Binder substitutions against a bacterial GtrA-like protein

Target sequence: MNRGSALLATAFAAGLLGGLCNSLALWLAGDWGLTALLGVKIAPHLTPAWLYPRLVWGGIWGLVFYFTIARPRARRHWVRKGLWISLLPSAVQLFIIFPNTTHFGMLGFGLGQLTPLVVLLANAVWGLFTGVFTRALWGRG

Starting binder sequence: SELAKKKGQLSLNQRALRLGRKALKLHIRGMKKYKKEFDKAEKASPEAVKDEKAHYKRLTKVPRAIARFYKSELRKFKREIKKQEAEVKKLEAQ

Folding the sequences together gives this model.
């Protein structure tokens, strides 16, 4: 019996949950002043306008993560692969979104010199939890 | 300009909505394919899949709940996009 279809659905679900974890982590980091300590002006409000697109993208990137574990022999190193895949949304944010939809410029330096680090860490949270949740929901693997 | 950046944000969100809808379709299709394969195997030999039935339920229950949630979030996201469309239209009239 082919379980690849179930894994695809599971990775999507995990990506959504990872997006929620990423969003909460970034919101708390800003609210607690951790991003300000790094000299980065990122302190989002937890609003529908900010949250909903992030959850949508979480699911989309979860499907991208699926391709790293699609084959039966590749169903290992789930967290490591999640962290590697998180570089893709990080690159999109730093090289596409910041320069084209904001005034902060490429790499987000308008928000602070350490903005790329904050972006990488936030997406790493997505990657970590996407890997963990996919493995947990998949089970005996 | 401020109008240009707001248009970029709107365009990005419109693309995200389209991709999110496609991602939900793929999720649902994957769940339906797995259900179809399991039902076919169970009909052919109930004893052959007896031990897999618990695993099947786990692999469909949470993803099904997430699919319903994501569909609701896409609806809410669409409402936010309509607000952005109205805001951009207002700025263009200035």
């Amino acid at each position: 019996m082919n379980r690849g279809s179930a894994l695809l659905a599971t990775a999507f679900a995990a990506g959504l949950l990872g997006g929620l974890c990423n969003s909460l982590a970034l919101w708390l980091a800003g609210d607690w002043g951790l991003t300000a300590l790094l000299g980065v002006k990122i302190a989002p409000h937890l609003t529908p306008a900010w949250l909903y697109p992030r959850l949508v993208w979480g699911g989309i990137w979860g499907l991208v993560f699926y391709f790293t574990i699609a084959r039966p022999r590749a169903r290992r190193h789930w967290v490591r692969k999640g962290l590697w895949i998180s570089l893709l949304p990080s690159a999109v944010q730093l090289f596409i979104i910041f320069p084209n939809t904001t005034h902060f410029g490429m790499l987000g330096f308008g928000l602070g010199q350490l903005t790329p680090l904050v972006v990488l860490l936030a997406n790493a949270v997505w990657g970590l939890f996407t890997g963990v949740f996919t493995r947990a929901l998949w089970g005996r693997g | 300009s401020e109008l240009a950046k707001k248009k970029g944000q709107l365009s990005l969100n419109q693309r995200a909505l389209r991709l999110g809808r496609k991602a939900l379709k793929l999720h649902i299709r994957g769940m339906k394919k797995y259900k179809k394969e399991f039902d076919k195997a169970e009909k052919a030999s109930p004893e052959a899949v007896k031990d897999e039935k618990a695993h099947y339920k786990r692999l469909t229950k949470v993803p099904r709940a997430i699919a319903r949630f994501y569909k609701s979030e896409l609806r809410k996201f669409k409402r936010e996009i309509k607000k952005q469309e109205a805001e951009v239209k207002k700025l263009e009239a200035q």

All structures and binding outcomes described here come from computational prediction, and none has been measured.

1. The starting binder is the first template, the design to which substitutions are applied. Alanine 23 to leucine, in its first helix, is paired with glutamate 80 to aspartate, in its second. Ala23 rests against target Phe12 and Leu63, while Glu80 only grazes target Pro48, Ala49 and Tyr52. Computed binding goes down sharply, and the template stays. No reliable complex is predicted. Crowding at position 23 is plausible, but this trial cannot separate the two substitutions.

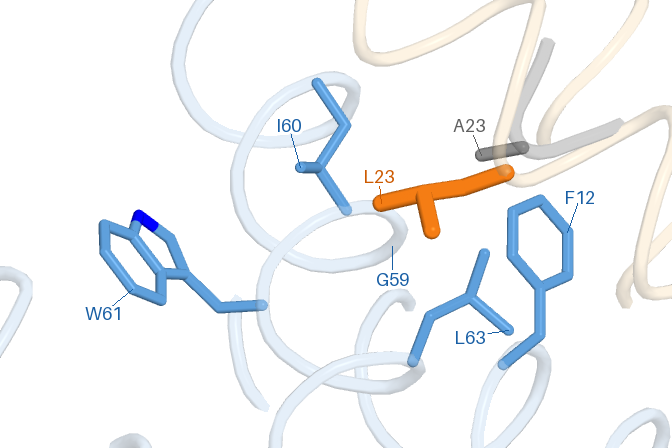
Alanine 23 to leucine, overlaid on the template's pose, with the old side chain gray, the new one orange, and target residues including Phe12, Ile60 and Leu63 blue. Dashes in these pictures mark polar contacts in a single prediction; only those that persist from model to model count as bonds in the text.

2. Phenylalanine 77 to isoleucine replaces a second-helix ring that lies against target Tyr52, Pro53 and Val56. The substitution is predicted to be strongly deleterious and is dropped. The binder has no dependable placement, possibly because a shorter, branched side chain cannot cover the surface that the flat ring does.

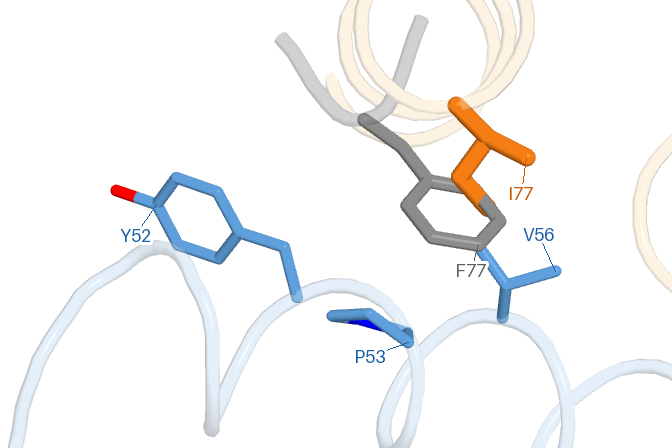
Phenylalanine 77 to isoleucine, beside target Tyr52, Pro53 and Val56.

3. Glutamate 80 to arginine reverses the charge of a binder residue in marginal contact with target Pro48, Ala49 and Tyr52. The change is predicted to be roughly neutral, and the template keeps glutamate. Arg80 just brushes target Ala49, and binder Phe77 loses its contact with target Tyr52. Charge probably matters little at this edge of the interface.

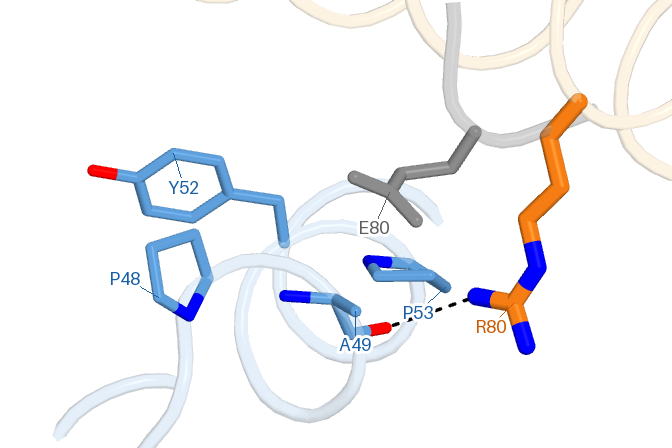
Glutamate 80 to arginine, with target Pro48, Ala49, Tyr52 and Pro53.

4. Alanine 23 to isoleucine enlarges the small binder side chain facing target Phe12 and Leu63. The modelled interaction gets much weaker, so alanine stays. No convincing bound arrangement emerges. Isoleucine is chemically suited to these nonpolar neighbours, which suggests that the difficulty is lack of room.

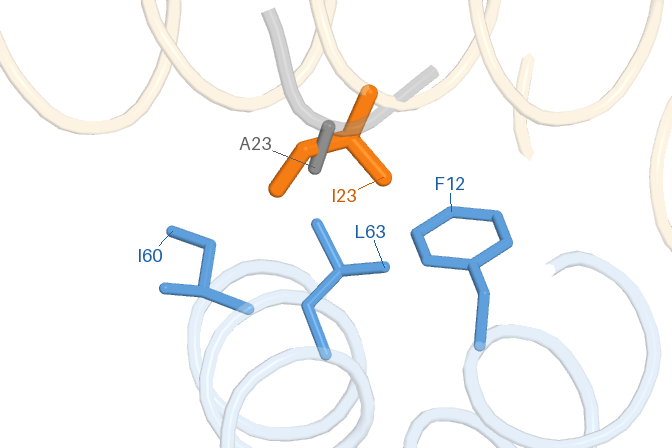
Alanine 23 to isoleucine, near target Phe12, Ile60 and Leu63.

5. Isoleucine 66 to arginine alters a second-helix residue nestled among target Ala13, Leu16 and Leu17. This is computed to be highly unfavorable and is not kept. The prediction gives no trustworthy complex. A likely cause is the cost of burying a charged group against side chains that offer neither an opposite charge nor hydrogen bonds.

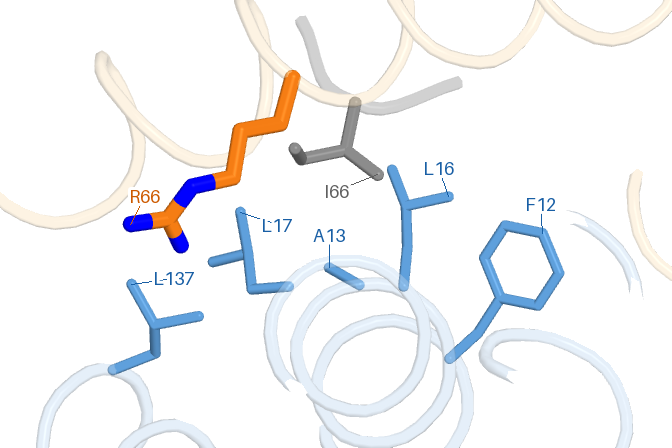
Isoleucine 66 to arginine, overlaid on the template's pose, with target Ala13, Leu16 and Leu17.

6. Arginine 58 to phenylalanine and phenylalanine 69 to methionine both fall in the second helix. Arg58 hydrogen-bonds to the backbone of target Leu137 and Trp138, and Phe69 touches target Leu16. Together they are predicted to weaken binding greatly, and neither is retained. The variant cannot be placed with confidence. Phenylalanine cannot supply arginine's side-chain hydrogen bonds, and methionine is more flexible than the ring it replaces, so either could contribute.

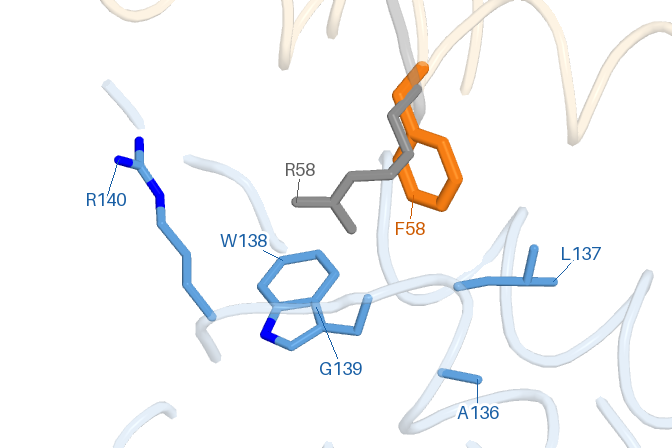
Arginine 58 to phenylalanine, overlaid on the template's pose, near target Leu137, Trp138 and Gly139.

7. Lysine 5 to methionine and glutamate 37 to serine lie at opposite ends of the first helix. Lys5 hydrogen-bonds to the backbone of target Pro99 and Thr102 and lies along Thr101, Thr102 and His103. Glu37 scarcely reaches target Met1 and Asn2. Computed binding goes up substantially, and both substitutions enter the template. Met5 keeps the packing without the hydrogen bonds, Ser37 bonds to the backbone of target Asn2, and binder Ile66 gains contact with target Phe12. The benefit may come from removing a partly buried charge at position 5, from serine's new bond, or from both.

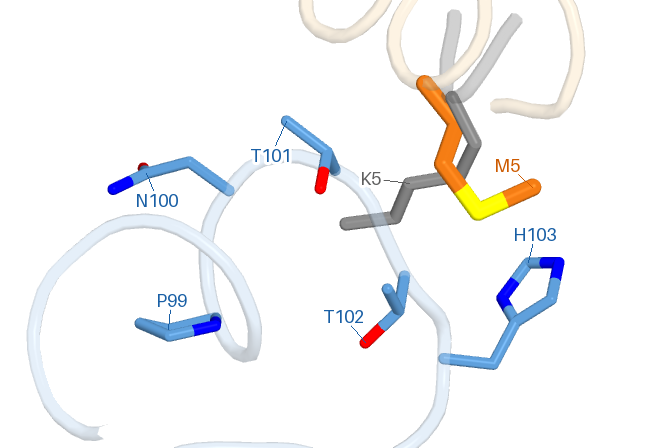
Lysine 5 to methionine, alongside target Pro99 through His103.

8. Arginine 58 to leucine is combined with tyrosine 70 to phenylalanine. In the new template, Arg58 touches target Leu137 as well as bonding to the backbone there and at Trp138. Tyr70, in the second helix, contacts target Phe12, Leu16 and Val56 and hydrogen-bonds to the Val56 backbone. The pair is predicted to be severely deleterious and is set aside. No reliable binding geometry results. Both substitutions remove groups that bond to the target backbone, a plausible explanation that cannot be assigned to either alone.

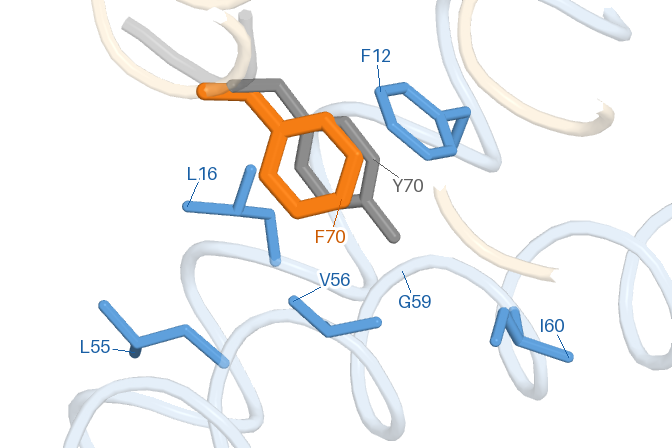
Tyrosine 70 to phenylalanine, among target Phe12, Leu16 and Val56.

9. Arginine 58 to methionine comes with leucine 74 to glutamate. Arg58 engages target Leu137 and Trp138, while Leu74, farther along the second helix, sits against target Val56. The modelled interaction gets far weaker, leaving the template unchanged. Met58 touches target Leu137 without the hydrogen bonds, and Glu74 meets target Tyr52 in place of Val56. Contacts appear elsewhere, including binder Leu17 with target Tyr52, but binder Met5 leaves target Thr101 through His103. The binder seems to shift, perhaps because of the lost bonds or a charge beside nonpolar Val56.

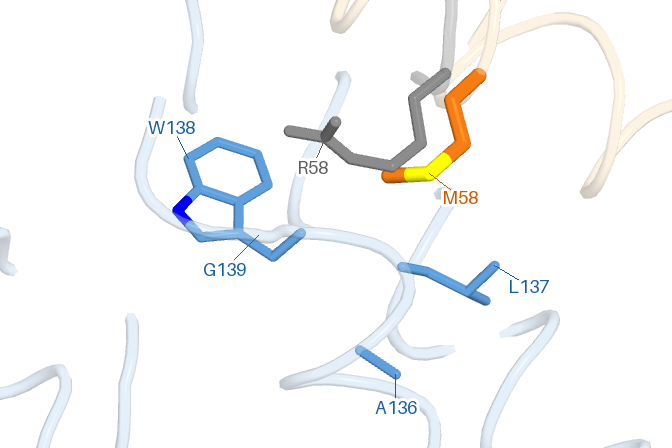
Arginine 58 to methionine, with target Ala136 through Gly139.

10. Serine 37 to tyrosine and phenylalanine 69 to valine change one residue in each helix. Ser37 bonds to the backbone of target Asn2, and Phe69 lies against target Leu16 and Leu55. Computed binding goes down steeply, and the pair is discarded. Tyr37 touches Asn2 without the bond, Val69 hardly reaches Leu16, and binder Arg58 loses its bond to target Trp138. The missing bonds and the thinner nonpolar packing could each play a part.

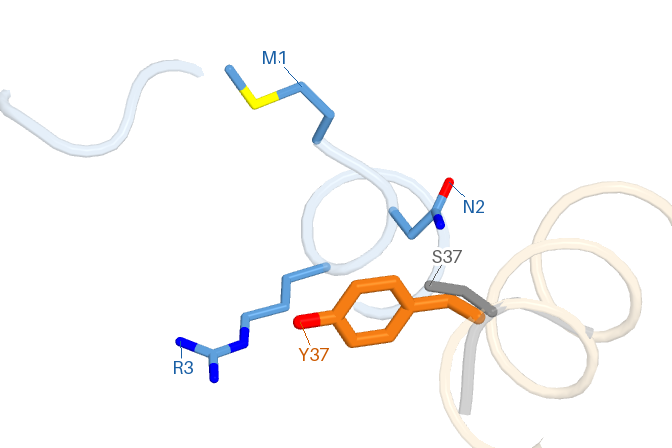
Serine 37 to tyrosine, next to target Met1, Asn2 and Arg3.

11. Tyrosine 70 to tryptophan enlarges the binder ring that contacts target Phe12, Leu16 and Val56 and bonds to the Val56 backbone. It is predicted to weaken binding markedly, so tyrosine remains. Trp70 reaches target Leu16, Leu55, Val56 and Gly59 but gives up Phe12 and the hydrogen bond. Binder Ala23 also parts from target Leu63, and binder Ile66 from target Phe12 and Leu16. The larger ring probably props the surfaces apart while failing to replace the hydroxyl's bond.

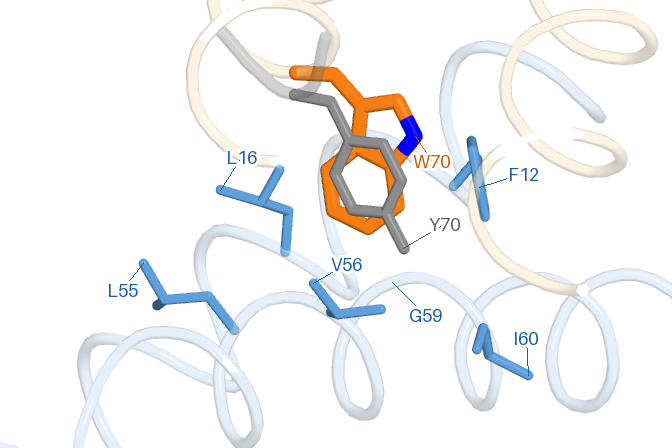
Tyrosine 70 to tryptophan, with target Phe12, Leu16, Leu55, Val56 and Gly59.

12. Glutamate 52 to lysine and arginine 58 to glutamate reverse two charges in the second helix. Glu52 touches target Met1 and forms a salt bridge with target Arg3, while Arg58 bonds to the backbone of target Leu137 and Trp138. The combination is computed to be very unfavorable and is not adopted. Its bound position is uncertain. Lysine may repel Arg3, and glutamate cannot donate hydrogen bonds to backbone carbonyls, so either reversal could be responsible.

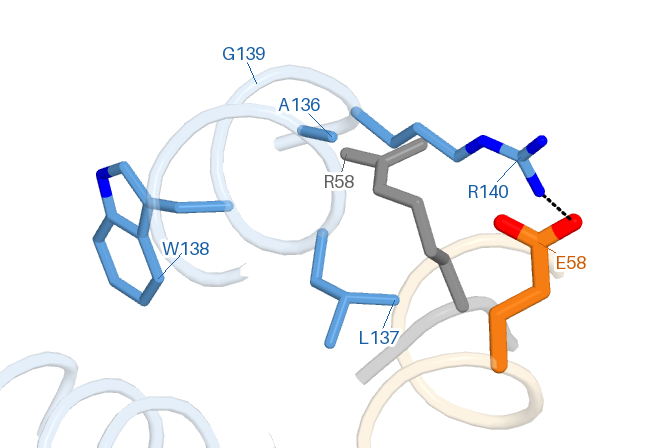
Arginine 58 to glutamate, beside target Ala136 through Arg140.

13. Lysine 33 to leucine, in the first helix, accompanies valine 62 to serine, in the second. Lys33 contacts target Ser5, and Val62 contacts target Leu137. Computed binding stays about level, and the template is kept. Leu33 still touches Ser5, whereas Ser62 has no consistent partner. Binder His55 gains a bond to the backbone of target Trp138, while binder Arg58 and Leu59 lose some packing. Both positions may be tolerant, although opposing effects could also cancel.

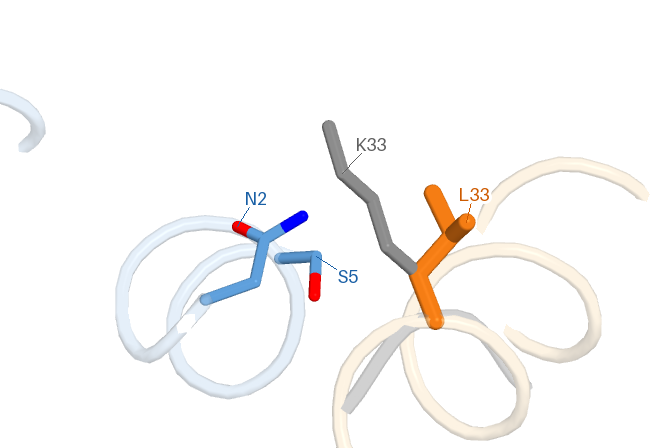
Lysine 33 to leucine, near target Asn2 and Ser5.

14. Alanine 23 to leucine is now made alone, at the binder's contact with target Phe12 and Leu63. The prediction is strongly deleterious, and alanine is retained. Again no credible complex forms, so the aspartate of trial 1 is not needed for such a loss. Taken with the isoleucine result, this suggests a space with room for little more than a methyl group.

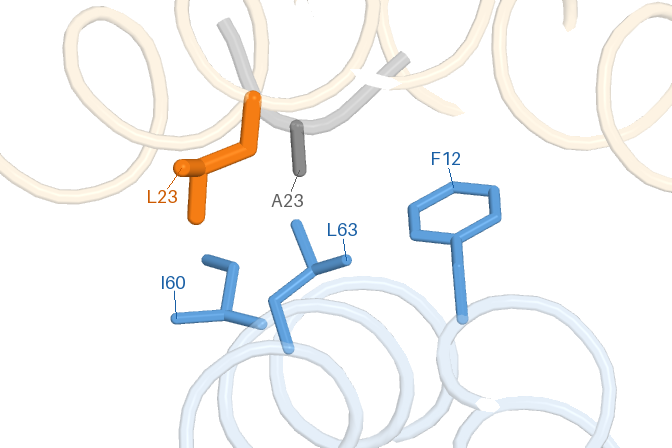
Alanine 23 to leucine, with target Phe12, Ile60 and Leu63.

15. Leucine 59 to phenylalanine puts a ring where the second helix meets target Arg3, Ala6 and Trp138. The modelled interaction becomes much weaker, and leucine stays. Phe59 touches target Ala6 and Ala9 but neither Arg3 nor Trp138. Binder Gly30 and Tyr34 lose backbone hydrogen bonds to target Ser5, and Tyr34 also leaves target Arg3. The rigid ring may displace the start of the target's first helix.

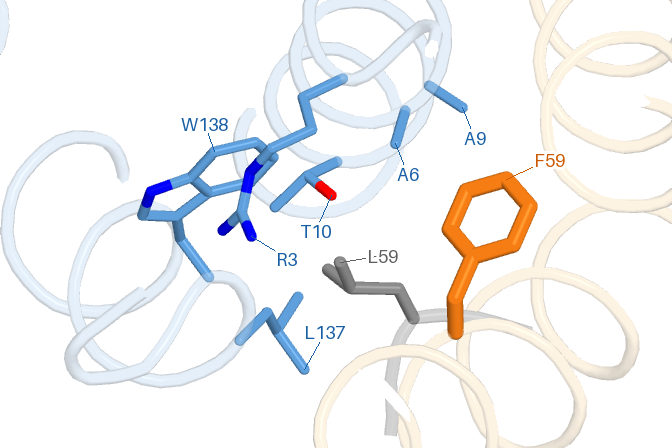
Leucine 59 to phenylalanine, among target Arg3, Ala6, Ala9 and Trp138.

16. Proline 63 to leucine changes a residue within the binder's second helix that has no persistent target contact. It is predicted to strengthen binding greatly and joins the template. Binder Leu63 now rests against target Ala9. Nearby, binder His55 bonds to the backbone of target Trp138 and binder Leu59 reaches target Leu137, while binder Arg58 loses its hold on Leu137. Proline lacks the backbone hydrogen used in helical bonding, so leucine probably makes the helix more regular as well as adding a nonpolar contact.

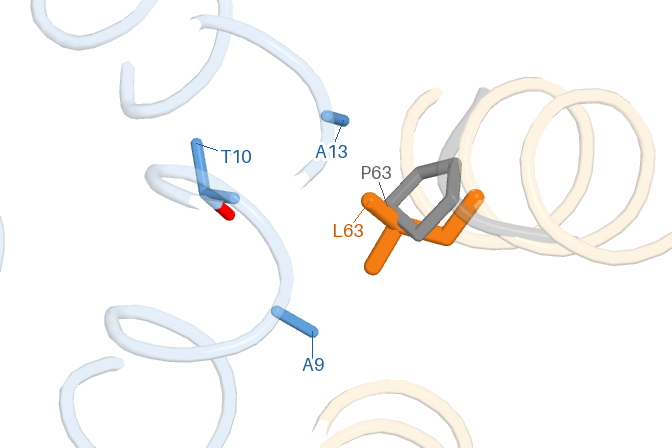
Proline 63 to leucine, facing target Ala9, Thr10 and Ala13.

17. Leucine 12 to lysine changes a first-helix residue lying against target Ile97. Computed binding goes down by a wide margin, and the substitution is left out. Lys12 still touches Ile97, but binder Leu26 loses contact with target Leu63. These modest changes do not fully explain the result, though placing a charge against a nonpolar side chain may be costly.

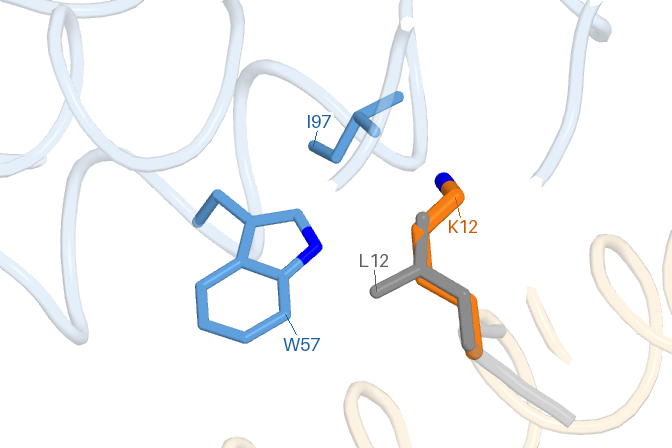
Leucine 12 to lysine, with target Trp57 and Ile97.

The best-ranked design overall carries lysine 5 to methionine, glutamate 37 to serine and proline 63 to leucine.

Final binder sequence: SELAMKKGQLSLNQRALRLGRKALKLHIRGMKKYKKSFDKAEKASPEAVKDEKAHYKRLTKVLRAIARFYKSELRKFKREIKKQEAEVKKLEAQ

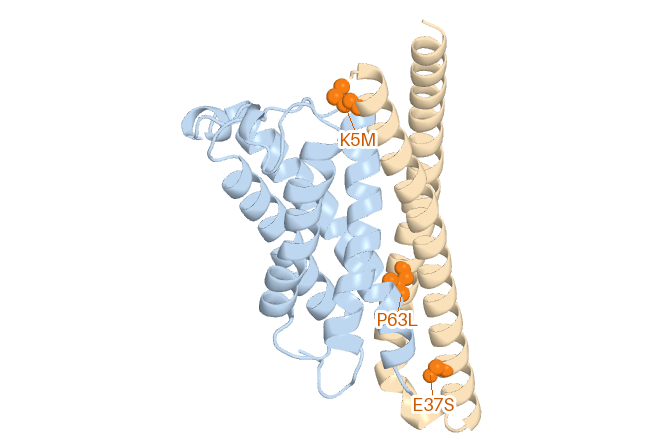
The whole final complex, with the target pale blue, the binder pale orange, and side chains that differ from the start as orange spheres.

The predictions favor two helices presenting a closely fitted, largely nonpolar face. At its centre, binder position 23 is best kept as small as alanine against target Phe12 and Leu63. Binder Ile66 supplies nonpolar packing against target Ala13, Leu16 and Leu17, while binder Tyr70 combines a ring of suitable size with a hydrogen bond to the target Val56 backbone. Phenylalanine is preferred at binder position 77, over target Pro53 and Val56, and leucine at binder positions 12, 59 and 63.

Toward the ends of the interface, the predictions favor binder Met5 and Ser37 as a pair. Support for keeping binder Glu52, Arg58, Phe69 and Leu74 comes only from paired substitutions, and Arg58 is no longer among the final design's interface contacts. Binder positions 33, 62 and 80 appear more forgiving. The changes to avoid, on these predictions, are extra bulk at binder positions 23, 59 and 70, positive charge at 12 and 66, loss of the ring at 77, and proline at 63 within the second helix.